# An antibody Fv against a bacterial ferredoxin-type protein

The surface this antibody covers is a charged loop between two strands, together with the strands themselves and a neighbouring acidic stretch of helix. It belongs to a bacterial protein containing a 4Fe-4S ferredoxin-type domain. Every structure and every effect on binding described here comes from computation, not experiment.

Target sequence: MEPSEKGKGTWEGVPREEIPWFPHILDDLCDGCEACVKFCSFGVYEYDERTNKVKVANPFNCVVRCSGCAAKCEPKAIVFPPLEILETFRKR

Starting Fv: VH: EVKLLESGGGLVQPGGSQKLSCAASGFTEKKGVMSWVRQAPGKGLEWIGEISITQGKLNYTPSLKDKFIISRDNAKNTLYLQMSKVRSEDTALYYCARQHKPPNIYWGQGTTLTVSS VL: DIVMTQAAFSNPVTLGTSASISCRSSKSLVDSNGKTDLYWYLQKPGQSPQLLIYQLSNRKSGVPDRFSSSGSGTDFTLRISRVEAEDVGVYYCAQHLELPLTFGGGTKLEIK

Numbering runs sequentially along each chain, without an antibody numbering scheme. Binder residues are marked VH or VL; unmarked residues are the target's.

At the start, the VH loops surround Glu49 and Arg50, while CDR-L1 on VL reaches Ile25, Asp27 and Asp28. Each round tests one or two swaps on the incumbent, the best design so far.

## VH around the Glu49–Arg50 loop

Round 1, VH I53T in CDR-H2, leaves predicted binding about level. VH Ile53 only grazes Glu49, whereas threonine hydrogen-bonds to it. Other contacts shift, including the loss of VL Asn33's bond to the Val54 backbone, which may offset the gain. The starting design stays.

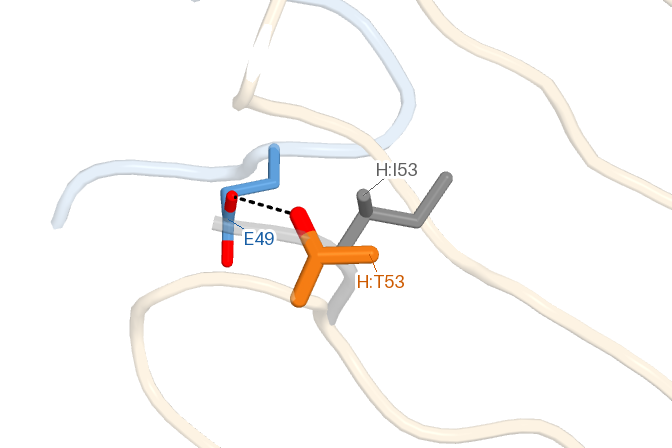
VH I53T beside Glu49, with the old side chain gray, the new one orange and target residues blue. Each close-up shows one of several predicted models, with close polar atoms joined by dashes; the text goes by what most predictions agree on, which may be fewer bonds.

In round 2, VH K31Y/Q99R ranks lower. VH Lys31 in CDR-H1 rests against Glu49, and VH Gln99 in CDR-H3 against Arg50. The variant has no reliable modelled placement, so the cause is open, but the pair removes a positive charge beside an acid and adds one beside an arginine.

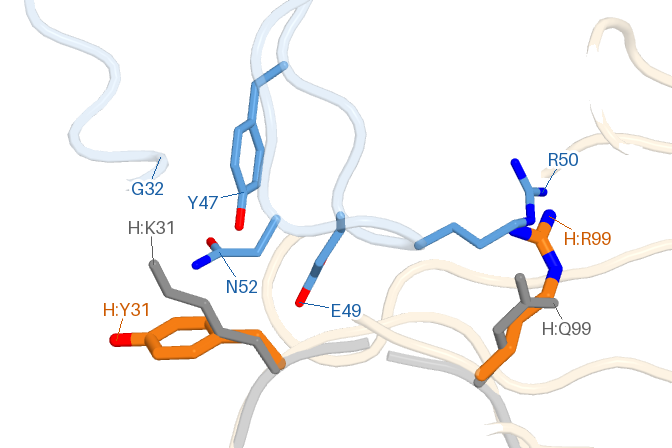
VH K31Y/Q99R overlaid on the incumbent's pose, near target Gly32, Tyr47, Glu49, Arg50 and Asn52.

Round 3 brings VH S52P/P102G, a poorer predicted binder. In the incumbent, VH Ser52 hydrogen-bonds to Glu49 and VH Pro102 leans on Thr51. Proline lacks serine's hydroxyl, and glycine may loosen CDR-H3, though the variant's position is too uncertain to check either idea.

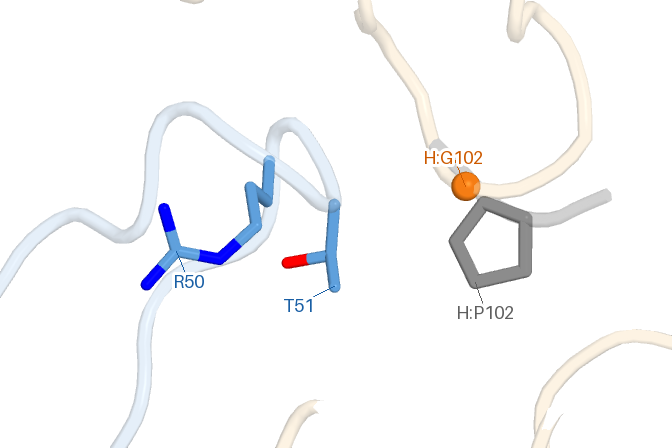
VH P102G with Arg50 and Thr51.

VH G32L/H100Y, in round 4, is disfavored by the calculation. VH Gly32 binds Glu49 through its backbone, while VH His100 bonds to the Glu49 backbone and contacts Asn52. Both replacements add bulk, but without a trustworthy docked structure neither can be singled out.

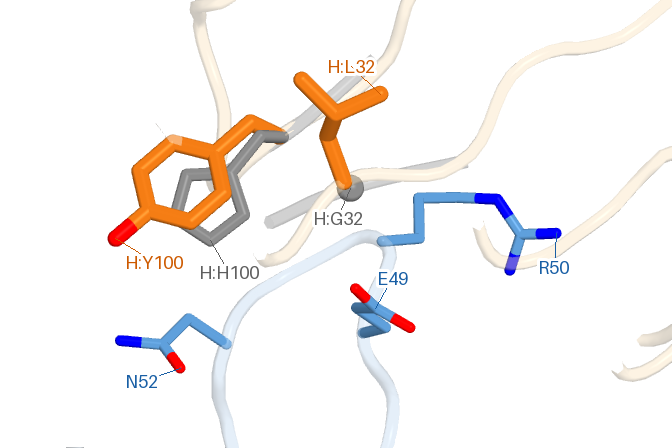
VH G32L/H100Y superimposed on the incumbent's pose, with Glu49, Arg50 and Asn52.

## VL beside Arg50 and Val56

Round 5 tries VL L101I in CDR-L3, and the ranking holds steady. Leucine and isoleucine both just brush Arg50, so similar hydrophobic side chains seem interchangeable here. The swap is not kept.

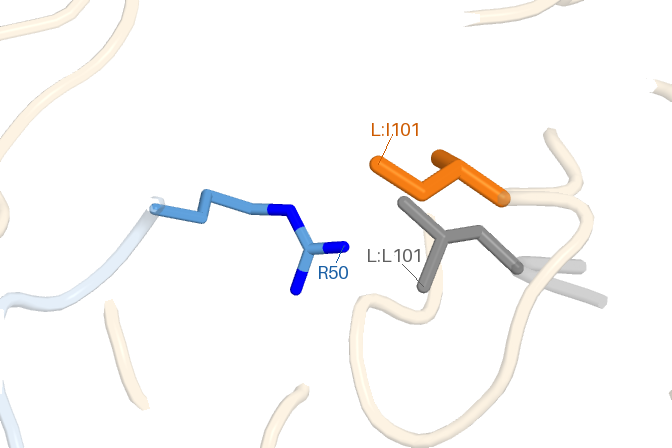
VL L101I next to Arg50.

VL S32G in CDR-L1 makes little predicted difference in round 6. Serine's faint contact with Lys55 and Val56 disappears, and VL Asn33 loses its hold on Ile25 and Val54. New hydrogen bonds from VH, including backbone bonds to Glu49, may compensate. The incumbent is unchanged.

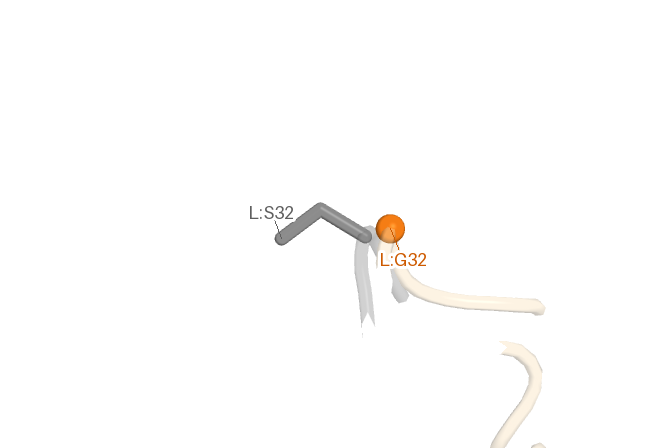
VL S32G, with the old binder overlaid on the new pose and no target residue near enough to draw.

## The VH loops facing Glu49 and Asn52

In round 7, VH K31W is predicted to weaken binding. The lysine lies against Glu49, and the tryptophan variant cannot be placed with confidence. Together with round 2, this suggests that a flexible, positive side chain suits the acidic neighbour better than a large aromatic ring.

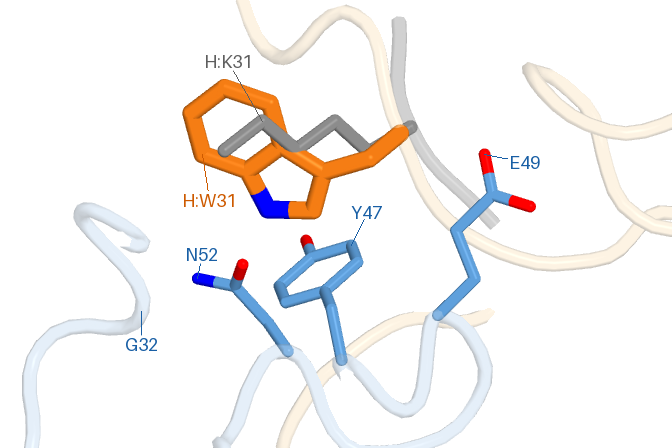
VH K31W with target Gly32, Tyr47, Glu49 and Asn52.

Round 8, VH T54Y/P102A, ranks far higher and becomes the incumbent. VH Tyr54 keeps the backbone bond to Glu49 but gives up threonine's other contacts there, and VH Ala102 scarcely reaches Thr51. The gains appear nearby: the backbones of VH Ile53 and VH Gln55 now bond to Glu49, and VH Gln99 bonds to Arg50.

CDR-H2 thus cradles Glu49 with a run of backbone groups, a classic way to hold a carboxylate. Better seating of the loops is a plausible explanation, although similar backbone bonds bring no net gain in round 6. Neither swap can be credited alone.

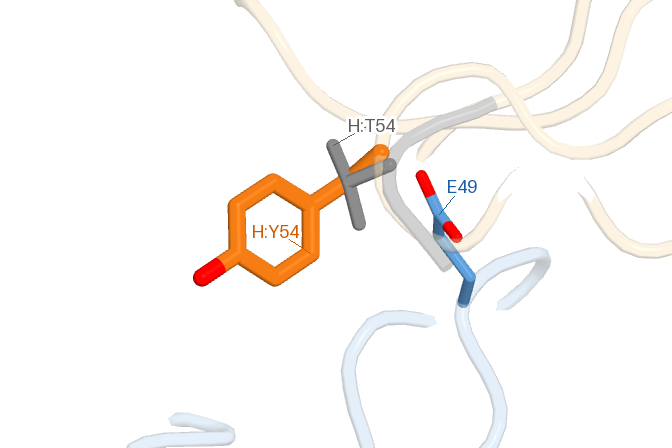
VH T54Y beside Glu49.

Round 9 pairs VH H100W with VL D37Q and yields a poorer predicted binder. Tryptophan still contacts Asn52 but loses histidine's bond to the Glu49 backbone, and VL Leu101 slips off Arg50. Neither residue at VL position 37, in CDR-L1, touches the target steadily, so any effect from there is probably indirect.

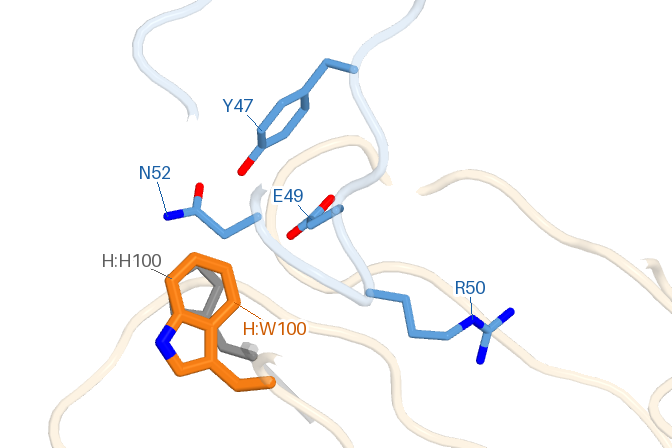
VH H100W among Tyr47, Glu49, Arg50 and Asn52.

With VH G32H/Q55H in round 10, the calculation shows no clear preference, and the incumbent stays. Both positions lose their backbone bonds to Glu49, and VH Gln99 loses its bond to Arg50. In exchange, VH His55 bonds to Glu34 and rests on Tyr47, while VH Lys31 forms a salt bridge with Glu34. The trade looks roughly even.

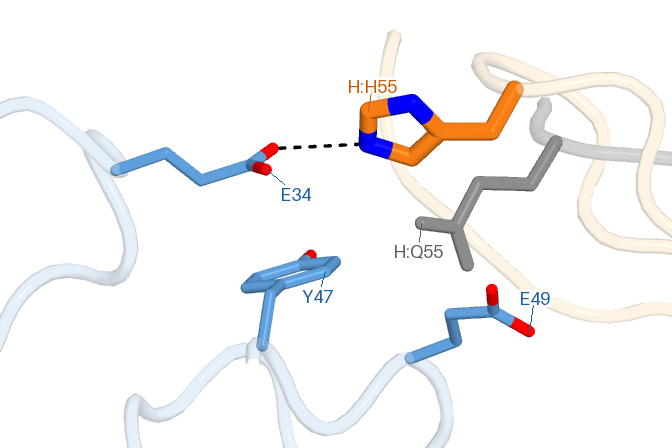
VH Q55H with Glu34, Tyr47 and Glu49.

## Across both chains, from Arg50 to Asp27

Round 11's VH E50K/VL S32M is strongly disfavored by the calculation. In the incumbent, VH Glu50 in CDR-H2 forms a salt bridge with Arg50, and VL Ser32 now sits against Val56 and bonds to its backbone. No dependable structure emerges for the variant. Facing Arg50 with a like charge is the obvious suspect, but methionine's extra bulk could contribute too.

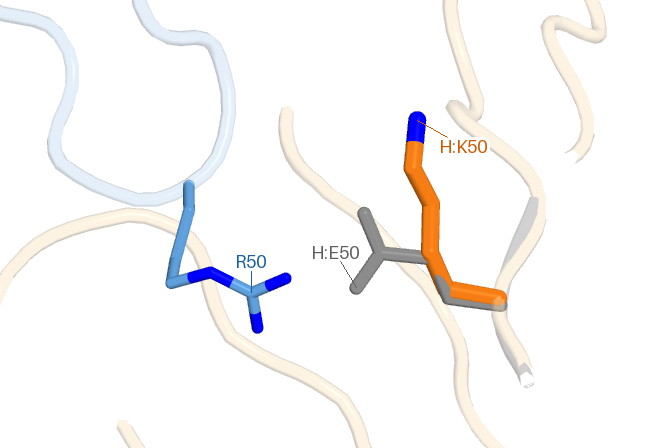
VH E50K placed on the incumbent's pose, beside Arg50.

VH Y54I/VL N33Q ranks lower in round 12. VH Ile54 retains the backbone bond to Glu49, but VH Ile53 loses its own. The longer VL Gln33 bonds to the backbone at Ile25 and Asp27 and gives up the Val54 link, while its VL neighbours lose contacts with Val56 and Asp27. Both loops seem to fit less well.

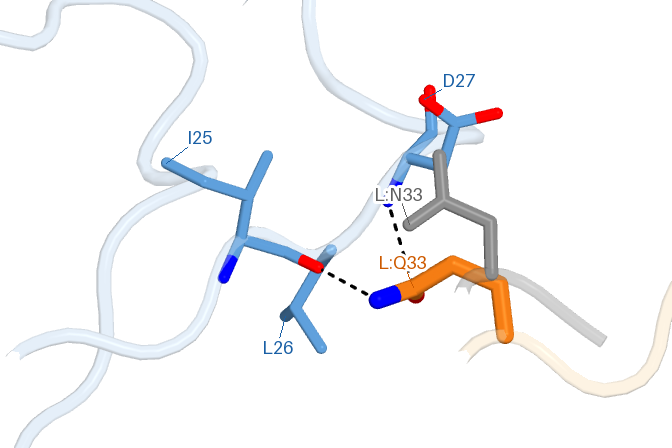
VL N33Q with Ile25, Leu26 and Asp27, the old binder overlaid on the new pose.

In round 13, VH G56N/H100W is a better predicted binder and takes over as incumbent. VH position 56, in CDR-H2, has no lasting target contact before or after. VH Trp100 again stays on Asn52 without the bond to Glu49, so the contacts do not explain the gain. The same tryptophan appears in the lower-ranked round 9, which suggests that its partner swap matters.

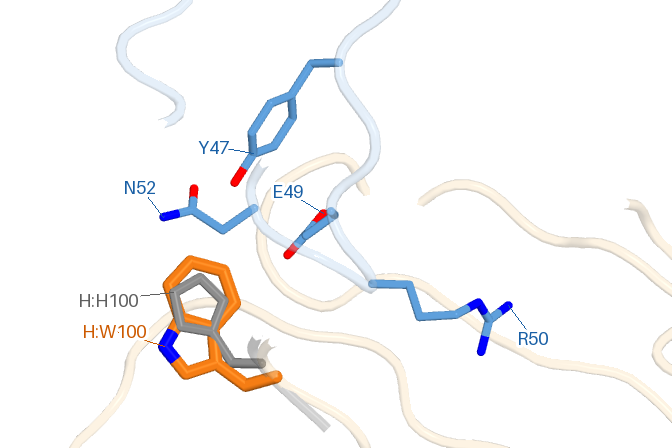
VH H100W with Tyr47, Glu49, Arg50 and Asn52.

Round 14, VH Y54H/VL N33S, is predicted to weaken binding. VH His54 preserves the backbone bond to Glu49. VL Ser33 still touches Asp27 but loses asparagine's bonds to Asp27 and Val54 and its contact with Ile25. The salt bridge from VL Asp31 to Lys55, present in the incumbent, also goes. Asparagine may be just the length to span this site, though both tests of it also replace VH Tyr54.

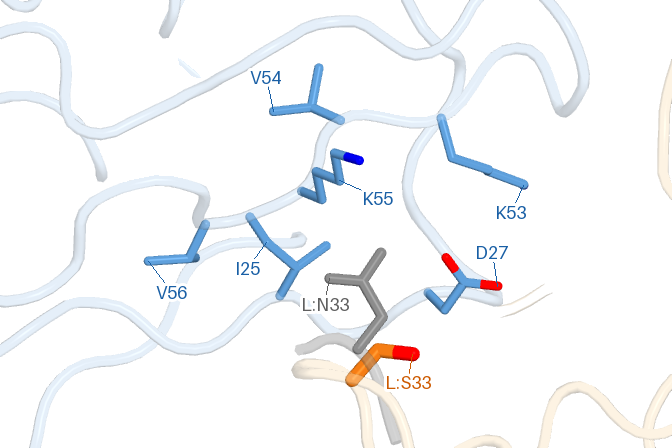
VL N33S with Ile25, Asp27 and the stretch from Lys53 to Val56.

VL L101E ranks far lower in round 15. Glutamate replaces leucine's packing against Arg50 with a salt bridge, yet CDR-L1 loses its contacts with Lys55 through VL Asp31 and with Val56 through VL Ser32. Arg50 already pairs with VH Glu50, so a second acid may cost more in lost hydration and repulsion than it returns. That reading fits the tolerance for isoleucine in round 5.

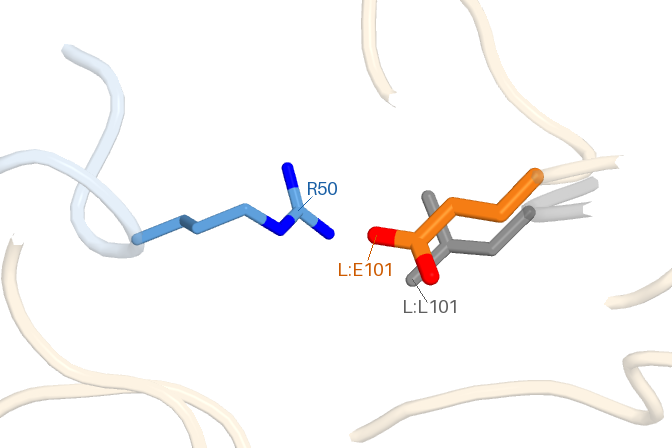
VL L101E beside Arg50.

## CDR-H3

Round 16's VH P103E is favored by the calculation and is carried forward. Neither proline nor glutamate contacts the target consistently. Elsewhere, VL Asn33 gains contact with Lys55 and VH Lys101 leaves Asn52. These shifts offer no clear explanation; altered loop flexibility or charge is a possibility.

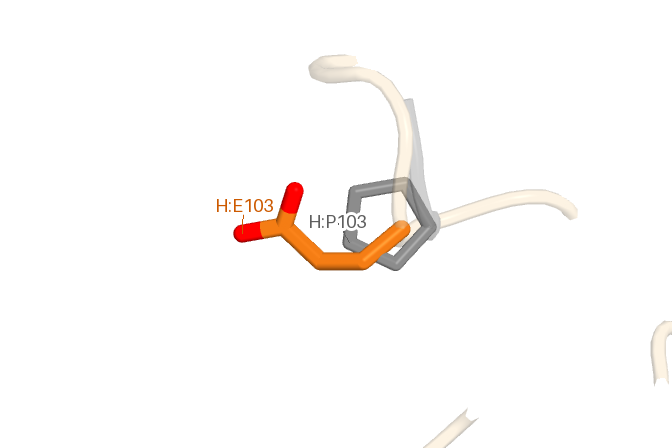
VH P103E, with no target residue close enough to draw.

In round 17, VH K101R leaves the ranking essentially unchanged and is not kept. Lysine and arginine make the same backbone-to-backbone hydrogen bond with Arg50, which probably explains why the exchange matters so little.

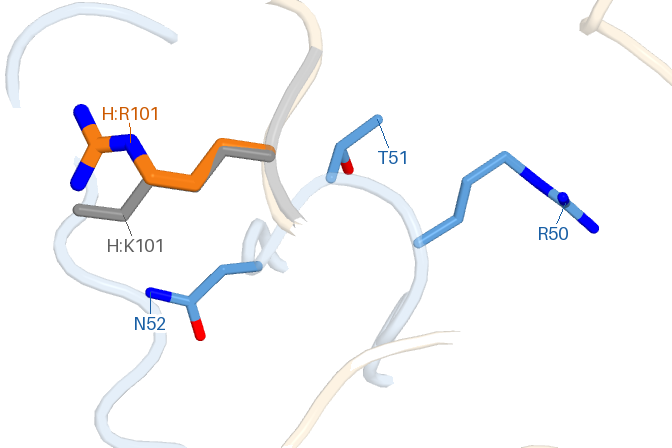
VH K101R with Arg50, Thr51 and Asn52.

## The whole interface

The best design is the one from round 16, carrying VH T54Y/G56N/H100W/P102A/P103E with VL unchanged. It is a far better predicted binder than the start, and its interface is modelled with confidence.

Final Fv: VH: EVKLLESGGGLVQPGGSQKLSCAASGFTEKKGVMSWVRQAPGKGLEWIGEISIYQNKLNYTPSLKDKFIISRDNAKNTLYLQMSKVRSEDTALYYCARQWKAENIYWGQGTTLTVSS VL: DIVMTQAAFSNPVTLGTSASISCRSSKSLVDSNGKTDLYWYLQKPGQSPQLLIYQLSNRKSGVPDRFSSSGSGTDFTLRISRVEAEDVGVYYCAQHLELPLTFGGGTKLEIK

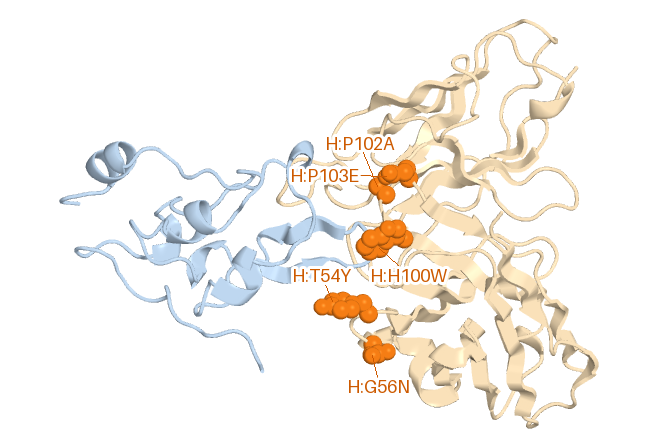
The final complex, with the target pale blue, the binder pale orange and side chains that differ from the start as orange spheres.

The predictions favor a binder centred on Glu49 and Arg50. Glu49 is held by the VH Ser52 hydroxyl and the backbones of VH positions 32 and 53 to 55, with VH Lys31 alongside. Arg50 is best met by one acid, VH Glu50, with uncharged packing from VH Val33, VH Gln99 and a hydrophobic residue at VL 101. Lysine or arginine serves equally at VH 101.

In CDR-L1, the favored arrangement keeps VL Asp31 opposite Lys55, a small residue at VL 32, VL Asn33 between Asp27 and Val54, and VL Lys35 opposite Asp28. In VH, Tyr54 with Ala102 and Asn56 with Trp100 are supported only as pairs, while Glu103 helps as a single swap.

The calculations argue against a large aromatic at VH 31 and an acid at VL 101. Less certainly, because the evidence comes from paired swaps, they discourage new positive charges facing Arg50, proline at VH 52, and lengthening or shortening VL Asn33.